# Mutations at the interface of a nanobody and a recombinase

A tyrosine on one of the target's helices sits at the centre of the site, beside a second helix that offers aliphatic side chains, acidic groups and exposed backbone. The target is a resolvase/invertase-type recombinase catalytic domain-containing protein, and the binder is a nanobody. Nothing here is assayed: all structures and effects on binding are computed predictions.

Target sequence: MTDILGYARVSTQQQDLDSQRHRLTKAGAIRIFEDVISGKIFDRPGLEELIAYARPNDLLCVVRLDRLGRSLKELLETVEYLKECKIGLMSLEEKIDTSSAAGELVFHAYRQHSCEKVL

Starting binder: QVQLQESGGGLVQAGGSLRLSCAVSGIRVLRYTMYWYRQAPGKQRELVAIIRILAPNRYADSAKGRFTISRDNTKNTVYLQMDNLKPEDTAVYYCNAERVKESYWGQGTQVTVSS

Numbering is sequential along each chain and follows no antibody scheme. At the start, binder Leu30 in CDR1, Ile53 and Leu54 in CDR2, and framework Arg71 surround target Tyr81. Binder Arg31 and Arg99 hydrogen-bond to the target backbone, and binder Arg52 pairs with target Glu48. Each step mutates the best design so far.

## Step 1: R31Y, I53L, A55D

With R31Y, I53L and A55D, the modelled complex seems more loosely bound. Binder Arg31 had hydrogen-bonded to the backbone of target Ile51, Ala54 and Cys85, which tyrosine may not reproduce. The variant cannot be placed reliably, so the cause stays open.

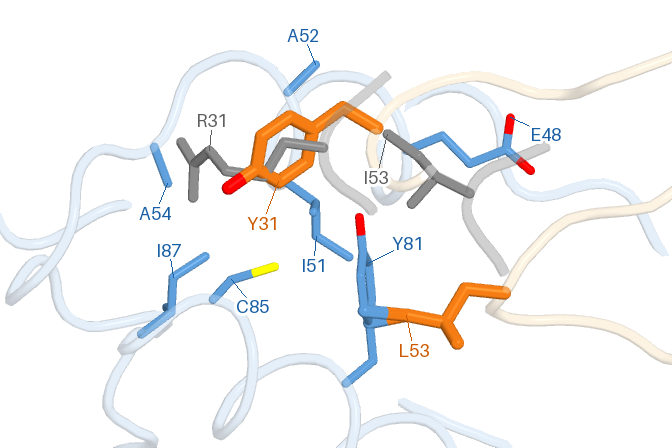
R31Y and I53L, with old side chains in gray, new ones in orange, and target residues including Ile51, Ala54 and Tyr81 in blue. Each close-up shows one of several predicted models, with close polar atoms joined by dashes; only those that persist from model to model count as bonds in the text.

## Step 2: I53V

The binder carrying I53V is predicted to underperform the starting design. Binder Ile53 had rested against target Glu48, Ile51 and Tyr81. No dependable pose emerges, but valine, one carbon smaller, plausibly underfills this space.

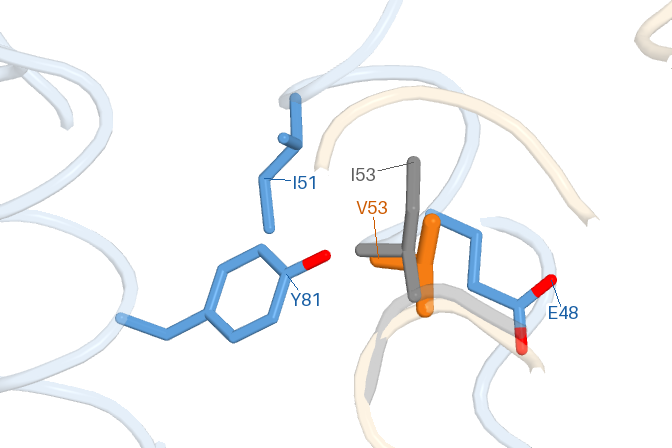
I53V beside target Glu48, Ile51 and Tyr81.

## Step 3: L30F, R31I, I53L

L30F, R31I and I53L give a predicted loss in affinity. The binding geometry is uncertain. Isoleucine cannot supply the side-chain hydrogen bonds of binder Arg31, and phenylalanine may crowd target Tyr81, Glu84 and Cys85, where leucine had fitted.

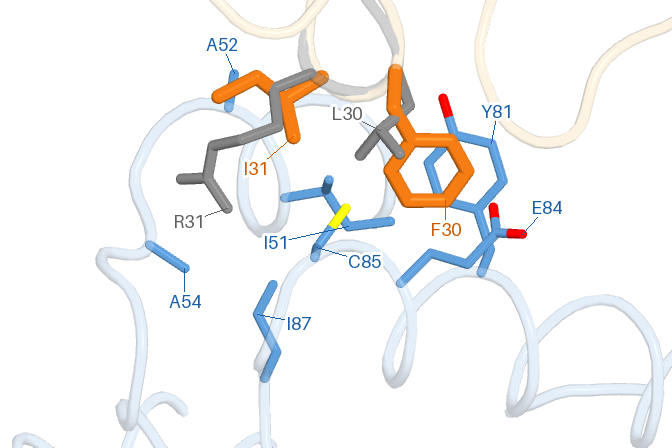
R31I and L30F laid onto the earlier design's pose, near target Ile51, Tyr81 and Cys85.

## Step 4: R31Q, N57I, V100L

Following R31Q, N57I and V100L, the target is expected to be bound far better, and all three are carried forward. Binder Gln31 keeps the hydrogen bonds to the backbone of target Ile51 and Ala54, though not Cys85, so a neutral donor appears sufficient. In CDR3, Leu100 reaches target Glu49, whereas valine had no stable contact. Binder position 57 has no lasting partner before or after. No single mutation can take the credit.

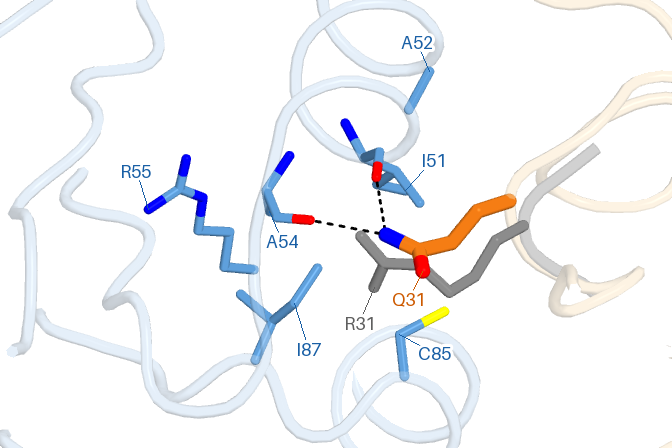
R31Q near target Ile51, Ala54 and Cys85.

## Step 5: L30I, R99S, L100I

With L30I, R99S and L100I, the computed complex seems far more loosely bound. Both isoleucines keep their predecessors' contacts, but binder Ser99 only grazes target Ala52, where arginine had packed and bonded to the backbone. That loss is the likeliest cause, although contacts also shift at binder Ile53 and Arg71.

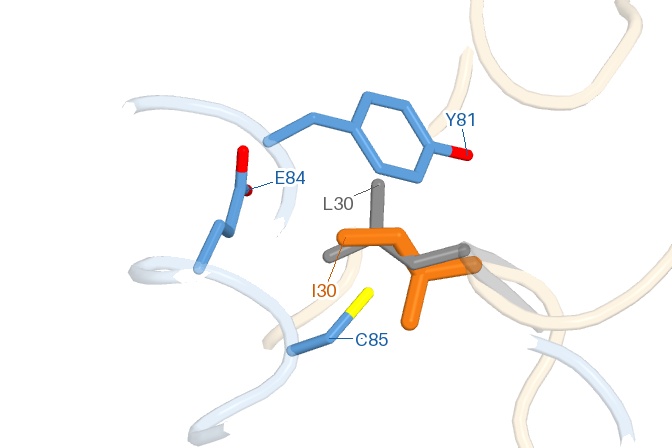
L30I beside target Tyr81, Glu84 and Cys85.

## Step 6: R28N, L54G, R99D

The binder carrying R28N, L54G and R99D is predicted to fall far short of the best design so far, and its placement is unreliable. Glycine removes the side chain that lay against target Leu47, Ile51, Thr78 and Tyr81. The shorter replacements for the arginines probably miss the backbone of target Glu84, Cys85 and Ala52.

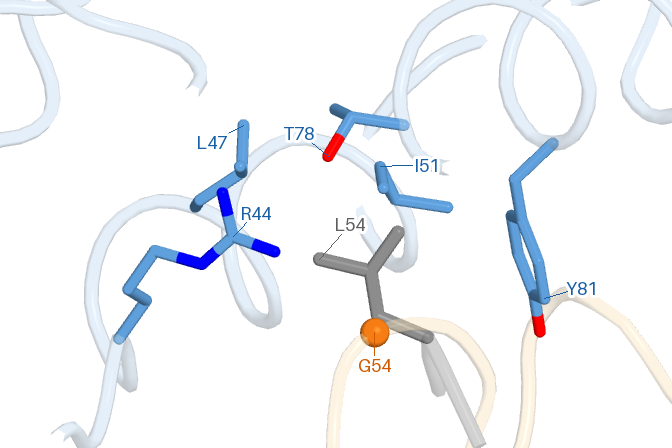
L54G laid onto the earlier design's pose, near target Leu47, Ile51, Thr78 and Tyr81.

## Step 7: R28K, Q31L, L54Y

R28K, Q31L and L54Y give a large computed loss in affinity, with no trustworthy structure to explain it. Leucine lacks the amide through which binder Gln31 holds the target backbone, and tyrosine may be too bulky beside target Leu47 and Ile51.

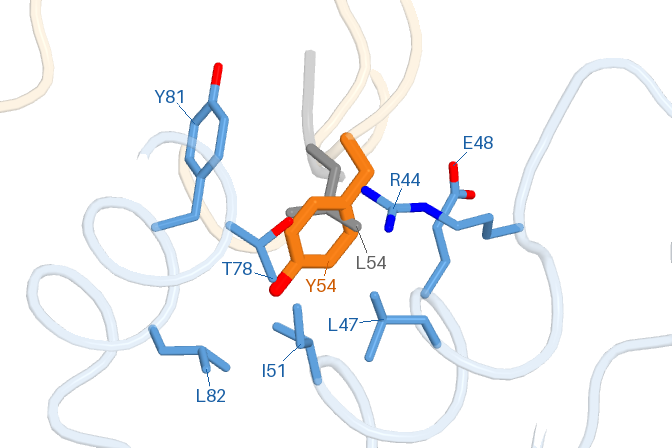
L54Y near target Arg44, Leu47, Ile51 and Tyr81.

## Step 8: R28V, L30I, I53V

Following R28V, L30I and I53V, the target is expected to be bound far worse. The new contacts are unresolved. The set repeats the unfavorable I53V and removes binder Arg28, whose hydrogen bonds to the backbone of target Glu84 and Cys85 a valine side chain cannot make.

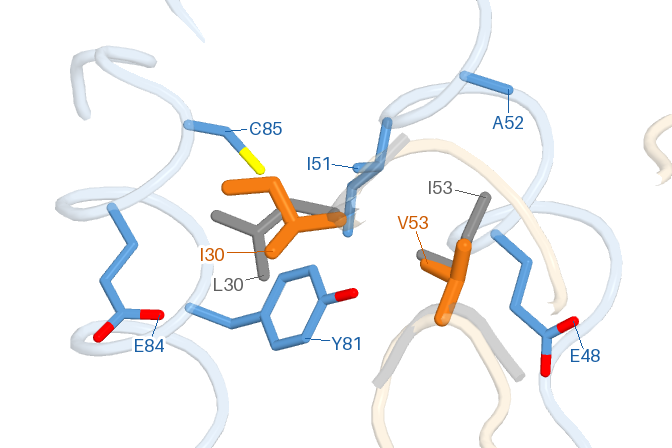
L30I and I53V near target Ile51, Tyr81 and Cys85.

## Step 9: L30I, T33K, P56L

With L30I, T33K and P56L, the modelled complex seems more tightly bound, and all three are kept. Binder Ile30 retains leucine's contacts, Lys33 has no stable partner, and Leu56 only brushes target Asp43. The benefit may be indirect: binder Arg71 gains a hydrogen bond to target Tyr81, while binder Asn73 and Leu100 settle against target Glu84 and Ala52, respectively. L30I also appears in steps 5 and 8, showing how little a combined result says about one member.

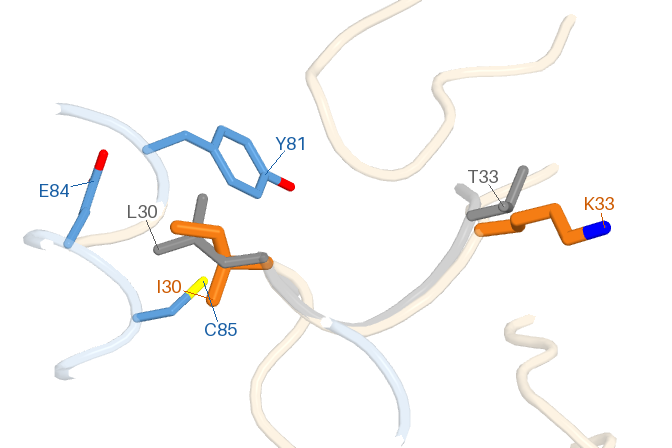
L30I and T33K, with target Tyr81, Glu84 and Cys85.

## Step 10: R52K, I53P, R99H

The binder carrying R52K, I53P and R99H is predicted to underperform the best design so far by a wide margin. Binder Arg52 had formed salt bridges with target Asp43 and Glu48, whereas lysine holds only Asp43. Target Ala52 loses its packing with binder positions 53 and 100 and its hydrogen bond from position 99. These losses probably add up.

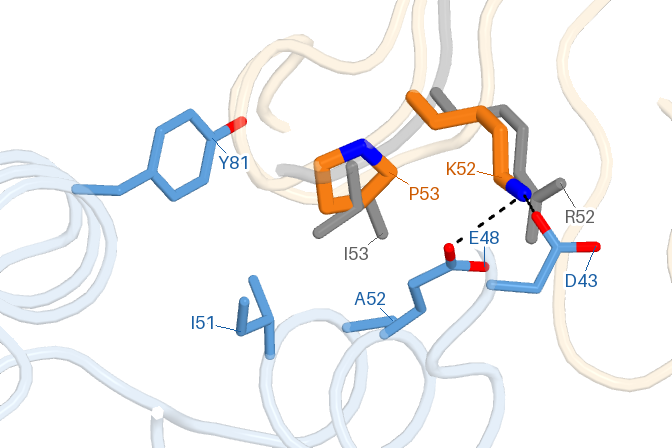
I53P and R52K near target Asp43, Glu48, Ala52 and Tyr81.

## Step 11: I53P

I53P alone gives a predicted loss in affinity. Proline still meets target Ile51 and Tyr81 but gives up Glu48 and Ala52, suggesting that isoleucine's reach matters. The milder outcome implies that R52K, R99H or both add to the loss in step 10.

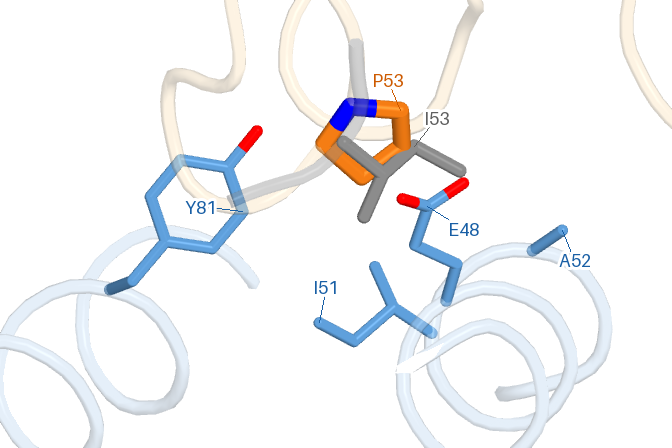
I53P beside target Glu48, Ile51, Ala52 and Tyr81.

## Step 12: I30L, R52H, I53F

Following I30L, R52H and I53F, the target is expected to be bound much worse, and no clear pose is found. Histidine, short and mostly neutral, is unlikely to replace arginine's salt bridges to target Asp43 and Glu48. Phenylalanine may overfill the space between target Ile51 and Tyr81.

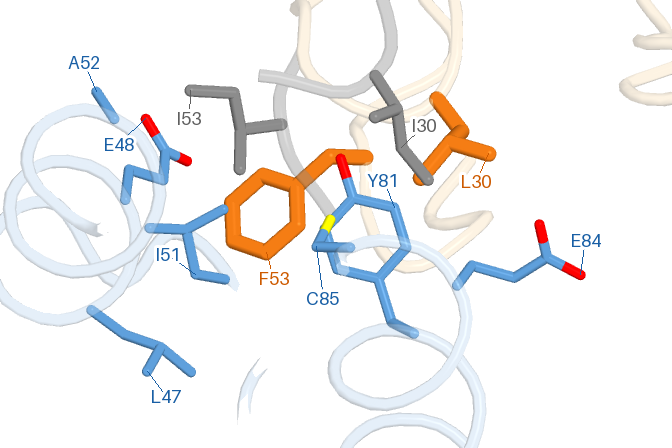
I53F and I30L near target Glu48, Ile51, Tyr81 and Cys85.

## Step 13: R28T, I30V, L100K

With R28T, I30V and L100K, the computed complex seems more loosely bound. Binder Thr28 loses arginine's hold on target Glu84 and Cys85, and binder Val30 no longer reaches Glu84. Binder Lys100 trades packing against target Ala52 for a position near target Arg31, where like charges may repel.

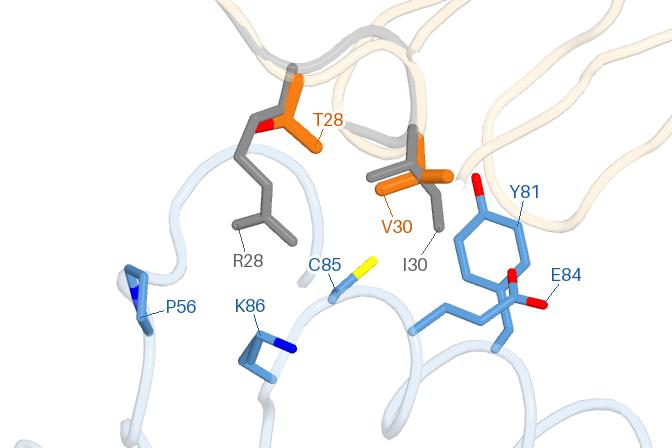
I30V and R28T near target Tyr81, Glu84 and Cys85.

## Step 14: L54Y, A55P, L56I

The binder carrying L54Y, A55P and L56I is predicted to bind far more weakly than the best design so far. Binder Tyr54 gains a hydrogen bond and packing with target Arg44 but leaves Leu47 and Ile51, while binder positions 55 and 56 make little contact. The new bond apparently cannot repay the lost hydrophobic packing, though proline may also strain the loop.

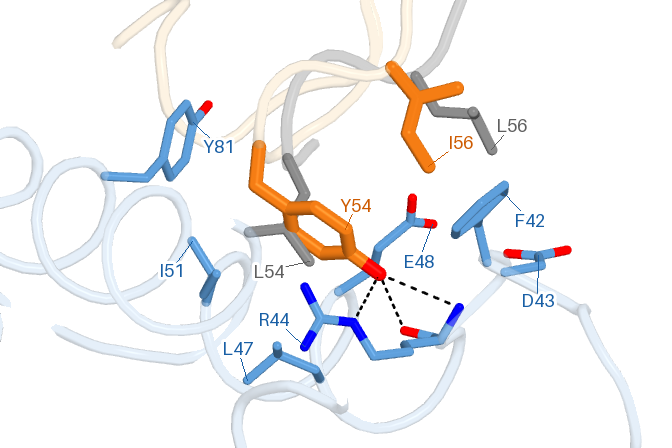
L54Y and L56I near target Phe42, Arg44, Leu47 and Tyr81.

## Step 15: A55N

A55N gives a predicted gain in affinity and is carried forward. Alanine had only skimmed target Tyr81, whereas the longer asparagine packs against it. Fuller enclosure of the tyrosine probably explains the gain, even though binder Asn73 loses its packing with target Glu84.

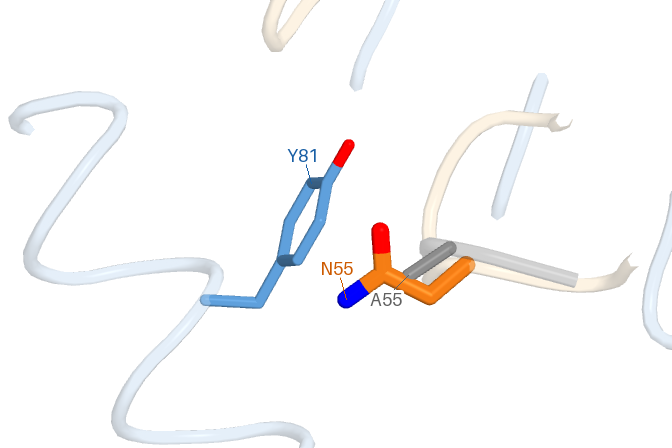
A55N beside target Tyr81.

## Step 16: L54R

Following L54R, the target is expected to be bound worse. Arginine keeps contact with target Leu47 and Ile51 and adds a salt bridge to Glu74. However, it stops packing against target Tyr81 and brings positive charge near target Arg44, costs that seem to outweigh the new pairing.

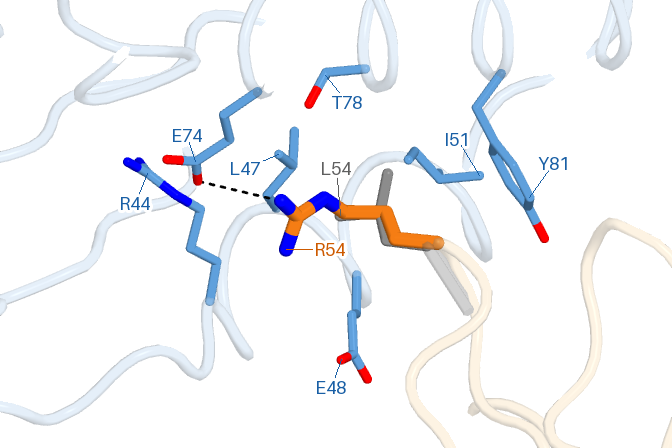
L54R near target Arg44, Leu47, Glu74 and Tyr81.

## Step 17: L56Y

With L56Y, the modelled complex seems about as tightly bound, and leucine stays. Tyrosine hydrogen-bonds to target Arg44 and lies against Glu48, where leucine had made only glancing contact. The contacts do not explain why no benefit follows.

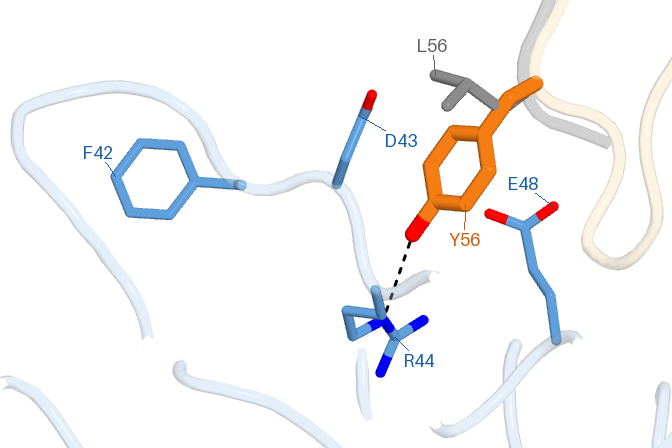
L56Y near target Phe42, Asp43, Arg44 and Glu48.

## Step 18: L54A

The binder carrying L54A is predicted to fall far below the best design so far. Its backbone hydrogen bond to target Tyr81 survives, but packing against Leu47, Ile51 and Tyr81 disappears. This single mutation points to the hydrophobic bulk of binder Leu54 as a major support of the interface.

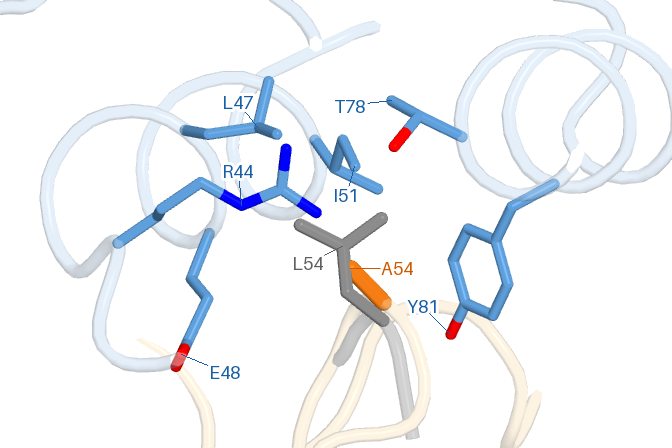
L54A near target Leu47, Ile51 and Tyr81.

## Step 19: Q31R, I53V, R99K

Q31R, I53V and R99K give a large computed loss in affinity. Binder Arg31 and Lys99 preserve the hydrogen bonds to the target backbone, but Val53 loses target Ala52. Binder Arg31 now lies against target Cys85, and binder Arg28 loses its hold there and on Glu84, so the two arginines may compete for space.

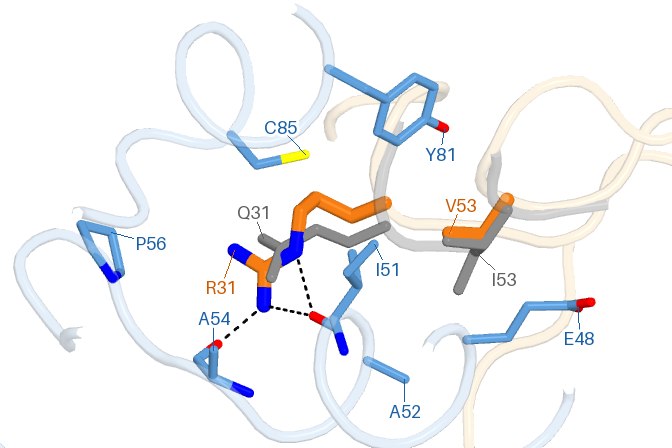
Q31R and I53V near target Ile51, Ala52, Tyr81 and Cys85.

## The final design

The best design overall comes from step 15. It carries L30I, R31Q, T33K, A55N, P56L, N57I and V100L, has a confidently modelled interface, and is predicted to bind far better than the start.

Final sequence: QVQLQESGGGLVQAGGSLRLSCAVSGIRVIQYKMYWYRQAPGKQRELVAIIRILNLIRYADSAKGRFTISRDNTKNTVYLQMDNLKPEDTAVYYCNAERLKESYWGQGTQVTVSS

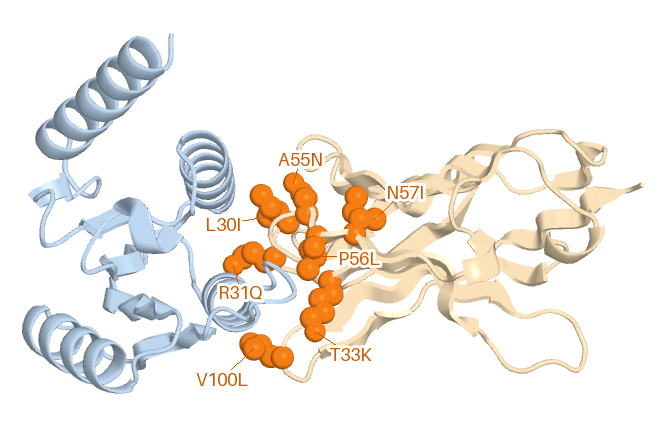
The whole final complex, with the target in pale blue, the binder in pale orange, and side chains that differ from the start as orange spheres.

## What this target wants from a binder

The predictions favor a closely fitted aliphatic core against target Leu47, Ile51 and Tyr81. Single mutations support binder Ile53 over valine or proline, and Leu54 over alanine or arginine. Binder Asn55 extends the packing around target Tyr81, which isoleucine or leucine at binder position 30 also covers and binder Arg71 reaches by a hydrogen bond.

Around this core, they favor hydrogen-bond donors that reach the target backbone: binder Arg28 to Glu84 and Cys85, Gln31 to Ile51 and Ala54, and Arg99 to Ala52. Binder Arg52 pairs with target Asp43 and Glu48, and binder Leu100 rests on target Ala52. These preferences are less certain because they come from combined mutations. Binder position 56 accepts leucine or tyrosine about equally.

The predictions disfavor shrinking binder positions 53 and 54 and, more tentatively, making them aromatic, shortening the arginines at 28, 52 and 99, or placing positive charge near target Arg44 or Arg31. Added polar contacts do not appear to compensate for lost packing in the core.